# Mutating a nanobody against Pseudoalteromonas heme oxygenase

Target, heme oxygenase from Pseudoalteromonas: MDMETIKENTLTAQFKAETTSIHDGLDKAIMTKRPFSSIERYALFLQVQLAFHITVAPLYHDKRFQDCIAGLAGMQRLDAVYDDLCDLSFKQQADEILKQYADKRTFSFEQGLAWLYVVEGSNLGAEYLLKAAKRIDLSETFGARHLAPAEQGRGAAWQQFSNSINKIELDDLQRKNALIAAQQAFSFVRELVDKTFA

Starting nanobody, numbered sequentially along the chain: QVQLQESGGGLVQPGGSLRLSCAASGFTISNSVMSWVRQAPGEGREWVSSIYASIGLMYYADSVKGRFTIARDNVKNTLYLLMDSLKSDDTAVYYCARIRSGGHPSASWGQGTQVTVSS

Predicted starting complex, target first:
């Protein structure tokens, strides 16, 4: 079995293949909203990020995922997104979003894996977003801390996460459900974008 | 230097209650995700509860949900674990931990406090 075949069969390779189109559409939809043209529009982007991060936060403290993904609790960034909004004086809006989205969803095992894939994968693209944030005078310590690279680097952090979830054995039905759930996670974020920037 | 000091453990009968404390120094718990973790003899560490201290969100392991409450006092820089309806299975050394976000492993642990539940 060659290395190319192994990569094509991995869960993360299948997630990527199944979500590339919806991911590209989401990226374009976000940039069309011009989130870095002002602090006010960036705060709308942060509100989308907060809603997504609070929705997935229980997964980082769930034994089912902690048992198979080493260091998972330390990968979460919910507090960083919240603090970014507070830096920009949007604490009240942040508190309303926490109330609206906290504890509103439960996840099956394959759904949780898929939504973790989507949120952790977003950290690879955050380098571009951090550069854009710096052009409006934000930084890894003010307004854009949730976009900062992991201590070990974005690529190394992603490799560690990917290696962990690629070791998980899923049957055919679980794998099919996980691929559907990954598309649903991107759709959920798109709905947040459309609602928040409306 | 980050330091965590647990206290409040002891011997208690089944059904009893205890309050554990974790005094933190060298960092501000209000900027952190704080956790309680326990280790029974001959077993690995088991996550018990976490709090996002700046936000006030709290999470619990299924084994303790409804019986344990995590809390903090940001002024005293102290984390608490309020334990009710204790069972023999809760016997363990309890540690508090600072969990840093954004790809840091769990970096800081206290020395632990022994909780023993026996009849």
């Amino acid at each position: 079995m060659d290395m190319e075949t192994i990569k094509e069969n991995t869960l993360t390779a299948q997630f990527k293949a199944e979500t590339t189109s919806i991911h590209d559409g989401l990226d374009k939809a976000i940039m069309t909203k011009r989130p870095f043209s002002s602090i006010e529009r960036y705060a709308l982007f942060l509100q989308v990020q907060l809603a997504f991060h609070i929705t997935v936060a229980p997964l980082y403290h769930d034994k089912r995922f902690q048992d198979c993904i080493a260091g998972l609790a330390g990968m979460q960034r919910l507090d960083a997104v919240y603090d970014d909004l507070c830096d920009l004086s949007f604490k009240q809006q942040a508190d309303e979003i926490l109330k609206q989205y906290a504890d509103k969803r439960t996840f099956s095992f394959e759904q949780g894996l898929a939504w973790l894939y989507v949120v952790e994968g977003s950290n690879l693209g955050a380098e571009y977003l951090l550069k854009a944030a710096k052009r409006i005078d934000l930084s890894e310590t003010f307004g854009a801390r949730h976009l900062a690279p992991a201590e070990q680097g974005r690529g190394a952090a992603w490799q560690q996460f990917s290696n962990s979830i690629n070791k998980i054995e899923l049957d055919d039905l679980q794998r099919k459900n996980a691929l559907i759930a990954a598309q649903q996670a991107f759709s959920f974020v798109r709905e947040l974008v459309d609602k928040t920037f409306a | 230097q980050v330091q965590l000091q647990e206290s409040g453990g002891g011997l208690v009968q089944p059904g009893g209650s205890l309050r554990l404390s974790c005094a933190a120094s060298g960092f501000t718990i209000s900027n952190s995700v704080m956790s309680w973790v326990r280790q029974a003899p001959g077993e690995g560490r088991e996550w018990v509860s976490s709090i996002y201290a700046s936000i006030g969100l709290m999470y619990y392991a299924d084994s303790v949900k409804g019986r344990f409450t995590i809390a903090r006092d940001n002024v005293k820089n102290t984390l608490y674990l309020l334990m009710d309806s204790l069972k023999s299975d809760d016997t363990a050394v309890y540690y508090c931990a600072r969990i840093r976000s954004g790809g840091h492993p769990s970096a800081s642990w206290g020395q632990g406090t022994q909780v023993t539940v026996s009849s």

None of these binders was made or assayed; all structures and binding effects are computed predictions.

## Round 1: V33→I/I55→L/S106→G

In the starting binder, V33 grazed target Q76 and D79, I55 lay against target L78, D79 and Y82, and S106 had no consistent partner. Swapping in these mutations was predicted to leave a far weaker binder. No reliable bound arrangement emerged, so contacts could not explain the loss. The starting sequence remained the working design.

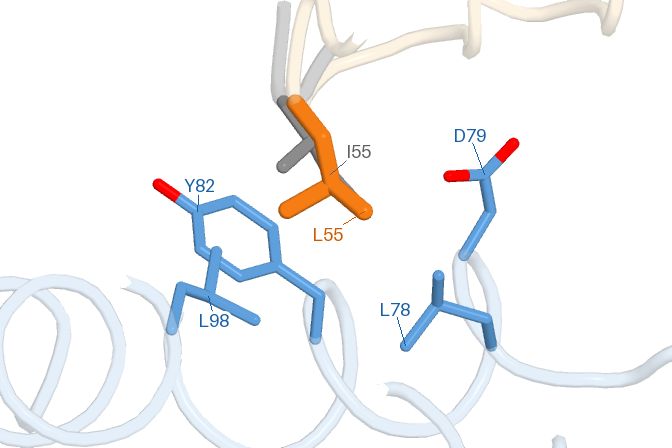
I55→L beside target L78, D79 and Y82, with the old side chain gray, the new one orange and target residues blue. The close-ups each come from a single predicted structure, whose polar contacts are dashed; the text follows the consensus of the predictions, so the two can differ.

## Round 2: S54→R

Binder S54, in CDR2, only brushed target D79, Y82 and D83. The S54→R variant was expected to be better able to bind, and became the working design. Arginine formed a salt bridge with target D83, while binder Y52 and S101 gained hydrogen bonds to target Q76 and D79, respectively. The long, positive side chain probably reached an acid that serine could not engage.

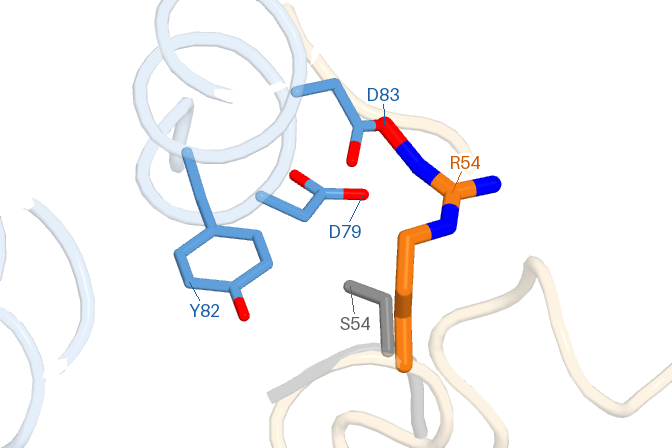
S54→R beside target D79, Y82 and D83.

## Round 3: G102→Q/G103→N/P105→G

In CDR3, binder G102 made backbone-to-backbone hydrogen bonds with target G74 and Q76, as G103 did with G74; binder P105 skimmed target E151. When it came to this trio, predicted binding got better, and all three mutations were kept.

The backbone bonds survived. Q102 also leaned on target R77 and bonded to the backbone of R145, A148 and E151, while N103 hydrogen-bonded to target E151 and Q152. G105 made little contact. The added side chains plausibly anchored the loop, though no mutation could be credited alone.

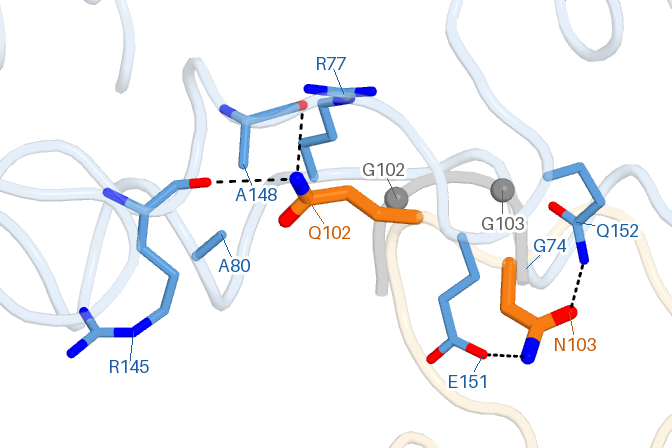
G102→Q/G103→N near target G74, R77, E151 and Q152.

## Round 4: V33→K/R100→K/S101→F

Binder V33 made only glancing contacts, R100 formed a salt bridge with target E151, and S101 touched target Q76 and hydrogen-bonded to D79. Here is what the combination did: it lowered predicted affinity, and was dropped. K33 bonded to target H61 and Q76, and F101 met target R77 and A80. Losing the salt bridge, the serine's bond and Q102's backbone bond to target Q76 probably outweighed those gains.

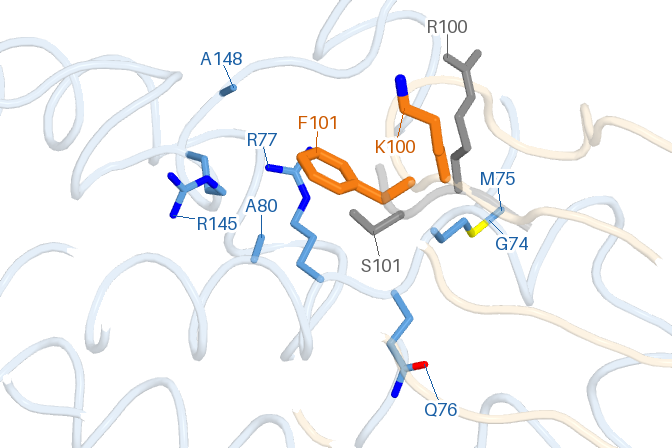
R100→K/S101→F near target G74, Q76, R77 and A80.

## Round 5: S101→L

Binder S101, which contacted target Q76 and D79, was changed alone. Bearing leucine, the binder was predicted to bind much less strongly, so serine stayed. Leucine touched both residues but could not hydrogen-bond to D79, and binder Q102 and N103 lost bonds to target Q76, R145 and Q152. A bulky, nonpolar group apparently unsettled the loop at this polar spot.

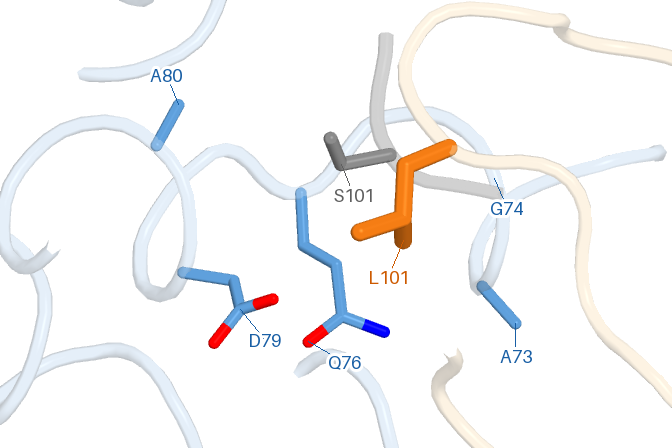
S101→L beside target Q76 and D79.

## Round 6: Q102→M/H104→S/A107→I

Binder Q102 lay on target R77 amid its backbone bonds, H104 contacted target M75, Q152, A157 and Q160, and A107 had no lasting contact. Swapping in this set left an about equally good binder by prediction, and the working design stood. M102 kept the backbone-to-backbone bonds and rested on target R77, H146 and A148. S104 hydrogen-bonded to target Q152 and Q160, while I107 found no partner. The exchanged contacts seemingly balanced out.

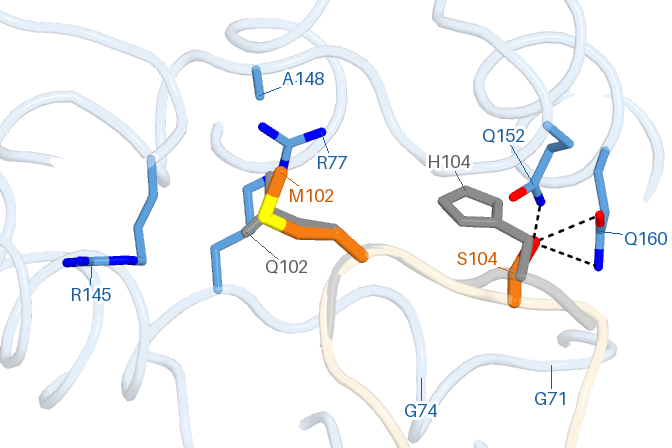
Q102→M/H104→S near target R77, A148, Q152 and Q160.

## Round 7: V33→I/I55→L/Q102→G

Binder V33 grazed target H61, Q76 and D79, I55 nestled against target L78, Y82 and L98, and Q102 linked the target segments around R77 and A148. This variant was expected to be less able to bind, and was set aside. I33 and L55 both gained contact with target D79, but G102 retained only the backbone bonds to target G74 and Q76. Losing the link between segments was a plausible cause.

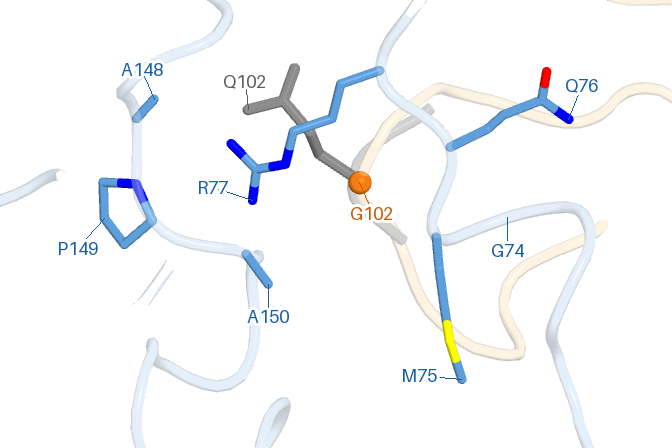
Q102→G near target G74, Q76, R77 and A148.

## Round 8: A53→G/Q102→M/H104→S

Binder A53 had no regular partner, Q102 reached target R77, R145 and A148, and H104 lay along target M75, A157 and Q160. With these mutations, computed binding got better, and all three entered the working design.

M102 and S104 behaved much as in round 6, and G53 made no stable contact. The two variants differed only at binder positions 53 and 107, so contacts did not explain the gain. Glycine may have let CDR2 settle more comfortably, or I107 may have carried a cost.

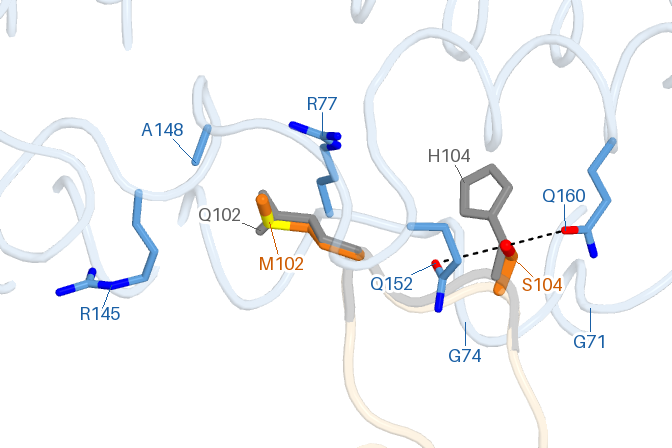
Q102→M/H104→S among target G74, R77, A148, Q152 and Q160.

## Round 9: S50→Y/I55→M/R100→N

Binder S50 touched target H61, I55 sat against target L78, Y82 and L98, and R100 paired with target E151. The modelled effect of the set was lower affinity, and it was not kept. Y50 added a hydrogen bond to target Q66 and M55 held the isoleucine's contacts, but N100 lost the salt bridge and binder W47 left target H61. As in round 4, the missing bridge may have contributed.

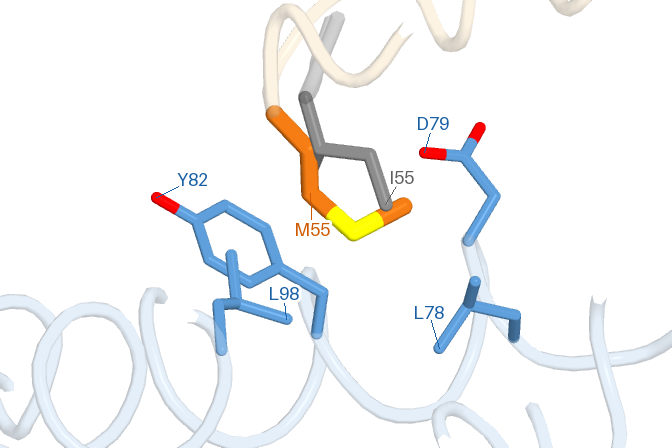
I55→M beside target L78, Y82 and L98.

## Round 10: V33→A/Y59→N/R100→L

Binder V33 lightly met target H61, Q76 and D79, Y59 covered target A57, P58 and H61, and R100 bridged to target E151. Bearing these mutations, the binder was predicted to bind far less strongly, and they were discarded. It could not be placed reliably on the target. Removing an aromatic contact and a charge pair together was a possible reason.

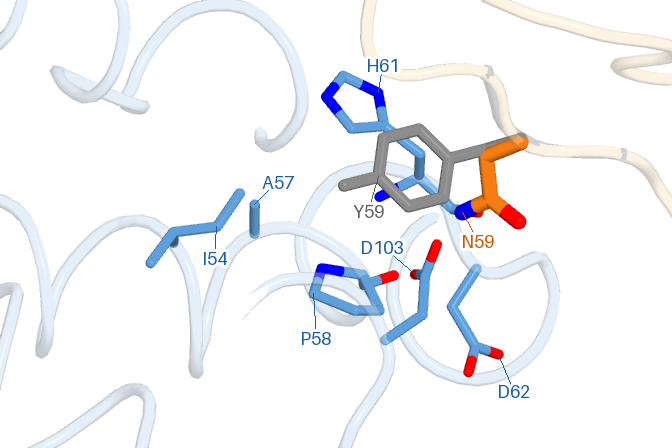
Y59→N, laid onto the earlier design's pose, near target A57, P58 and H61.

## Round 11: V33→T/I55→S/M102→G

Binder V33 brushed target D79, I55 contacted target L78, Y82 and L98, and M102 rested on target R77 and A148. Swapping in this trio gave a weaker predicted binder, leaving the working design unchanged. T33 hydrogen-bonded to target D79, but S55 reached only target Y82, and G102 lost its side-chain contacts and the backbone bond to target E151. The new polar bonds apparently could not repay the lost packing.

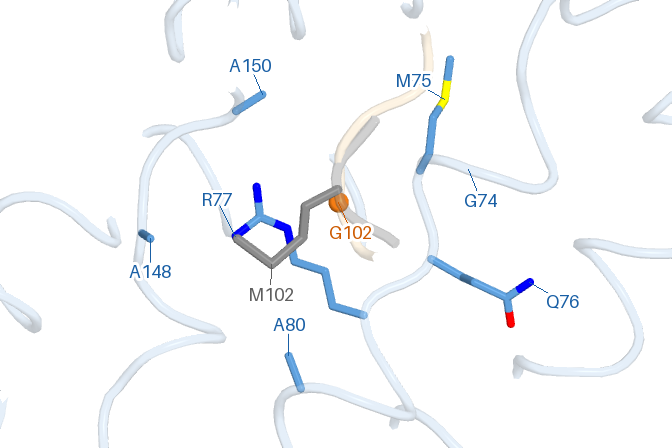
M102→G near target G74, Q76, R77 and A148.

## Round 12: R54→N

Binder R54 lay against target Y82 and formed a salt bridge with D83. The R54→N variant was expected to be less able to bind, so arginine stayed. Asparagine scarcely reached either residue, and binder Y52 lost its hydrogen bond to target Q76. This mirrored round 2 and suggested that the position benefited from length and positive charge.

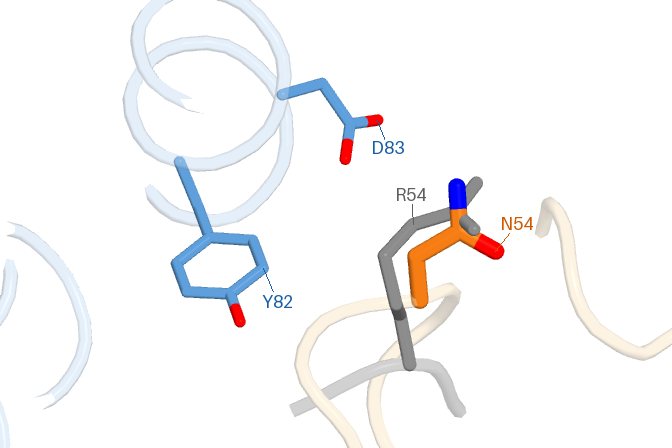
R54→N beside target Y82 and D83.

## Round 13: Y59→A

Binder Y59 lay over target A57, P58 and H61. When it came to alanine, predicted binding got much worse, and tyrosine was retained. A59 held no contact, and binder W47, Y52 and R54 lost their packing against target Q66, H61 and Y82, respectively. The ring probably both covered its own patch and helped seat the surrounding binder surface.

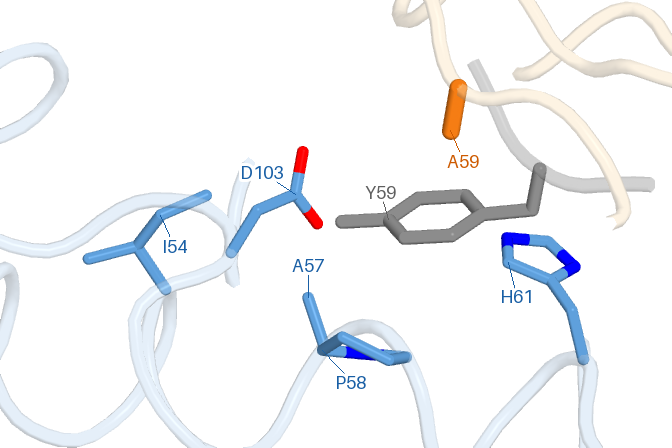
Y59→A near target A57, P58 and H61.

## Round 14: V33→T/M102→R/S106→G

Binder V33 skimmed target H61, Q76 and D79, M102 leaned on target R77 and A148, and S106 had no steady partner. Here is what the set did: it sharply lowered computed affinity, and was dropped. Neither T33 nor G106 held a contact. R102 brought positive charge close to target R77 and lost the backbone bond to Q76, while binder Y52 shifted off target H61. Repulsion was a likely contributor, although S106→G had also accompanied the large loss in round 1.

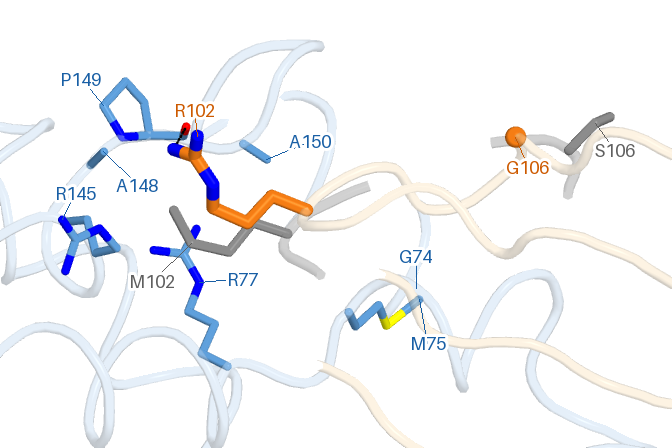
M102→R/S106→G with target G74, R77, A148 and P149.

## Round 15: I55→A/M102→G/A107→T

Binder I55 touched target L78, Y82 and L98, M102 spanned target R77 and A148, and A107 made no regular contact. Bearing these mutations, the binder was modelled to bind far less strongly, and none was kept. A55 met only target Y82, G102 kept only its backbone bonds to target G74 and Q76, and T107 added no contact. As in round 11, trimming both larger side chains probably removed too much packing.

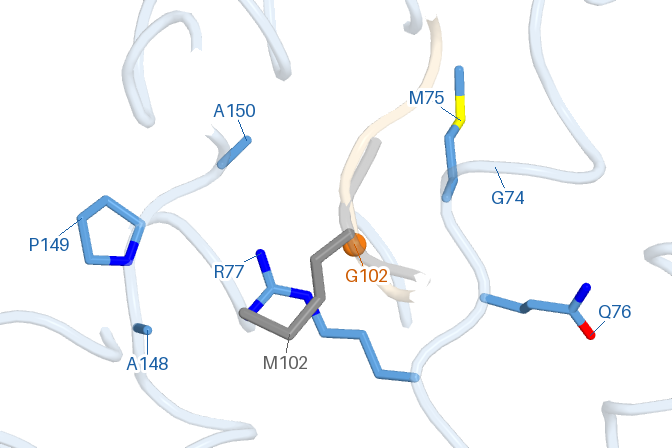
M102→G among target G74, Q76, R77 and A148.

## Round 16: S101→L

Binder S101, now next to M102, still touched target Q76 and hydrogen-bonded to D79. Swapping in leucine was predicted to leave a much weaker binder, and serine stayed. No dependable complex emerged to inspect, but the result agreed with round 5 in suggesting a preference for a small, polar side chain.

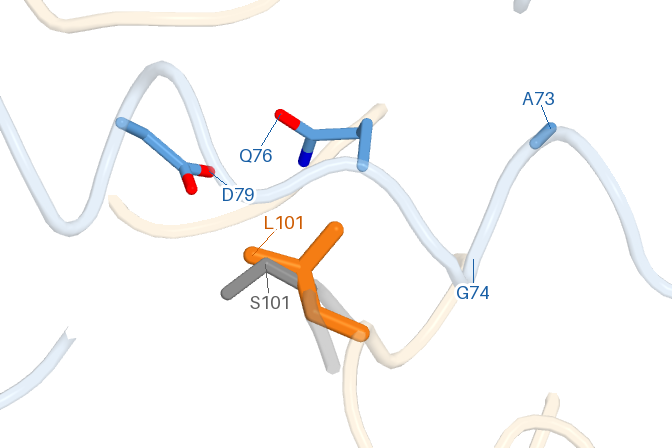
S101→L, laid onto the earlier design's pose, beside target Q76 and D79.

## The final design and what the target favored

The best design was that of round 8, carrying A53→G/S54→R/G102→M/G103→N/H104→S/P105→G. It was predicted to bind far better than the start, with a confidently modelled interface.

Final sequence: QVQLQESGGGLVQPGGSLRLSCAASGFTISNSVMSWVRQAPGEGREWVSSIYGRIGLMYYADSVKGRFTIARDNVKNTLYLLMDSLKSDDTAVYYCARIRSMNSGSASWGQGTQVTVSS

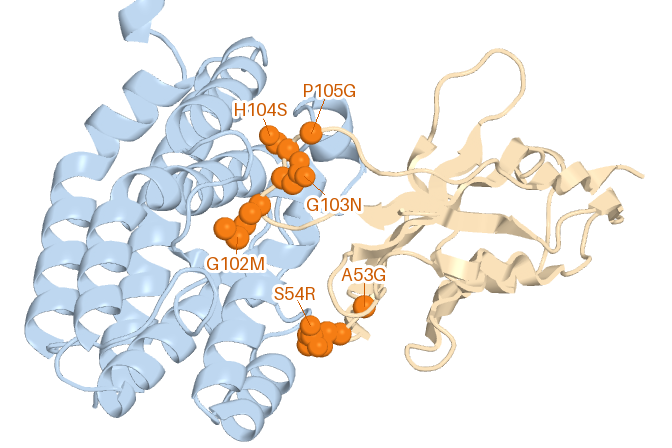
The whole final complex, with the target pale blue, the binder pale orange and side chains that differ from the start as orange spheres.

In the binder's CDR2, the predictions favored an aromatic Y59 over target A57, P58 and H61, and a long, positive R54 facing target D83, each supported by single mutations. A sizeable hydrophobic residue at 55 seemed to suit target L78, Y82 and L98. Binder W47 and Y52, never mutated, completed the contacts around target H61.

In CDR3, they favored backbone pairing with target G74, Q76 and E151, and a small, polar S101 bonding to target D79. Combined mutations also pointed to R100 for target E151, a long, uncharged methionine or glutamine at 102 against target R77, and polar residues at 103 and 104 for target E151, Q152 and Q160.

The predictions argued against bulky, nonpolar residues at binder position 101 and against removing the ring at 59 or the arginine at 54. Less directly, they disfavored replacing R100, shrinking 55 and 102, or placing positive charge beside target R77.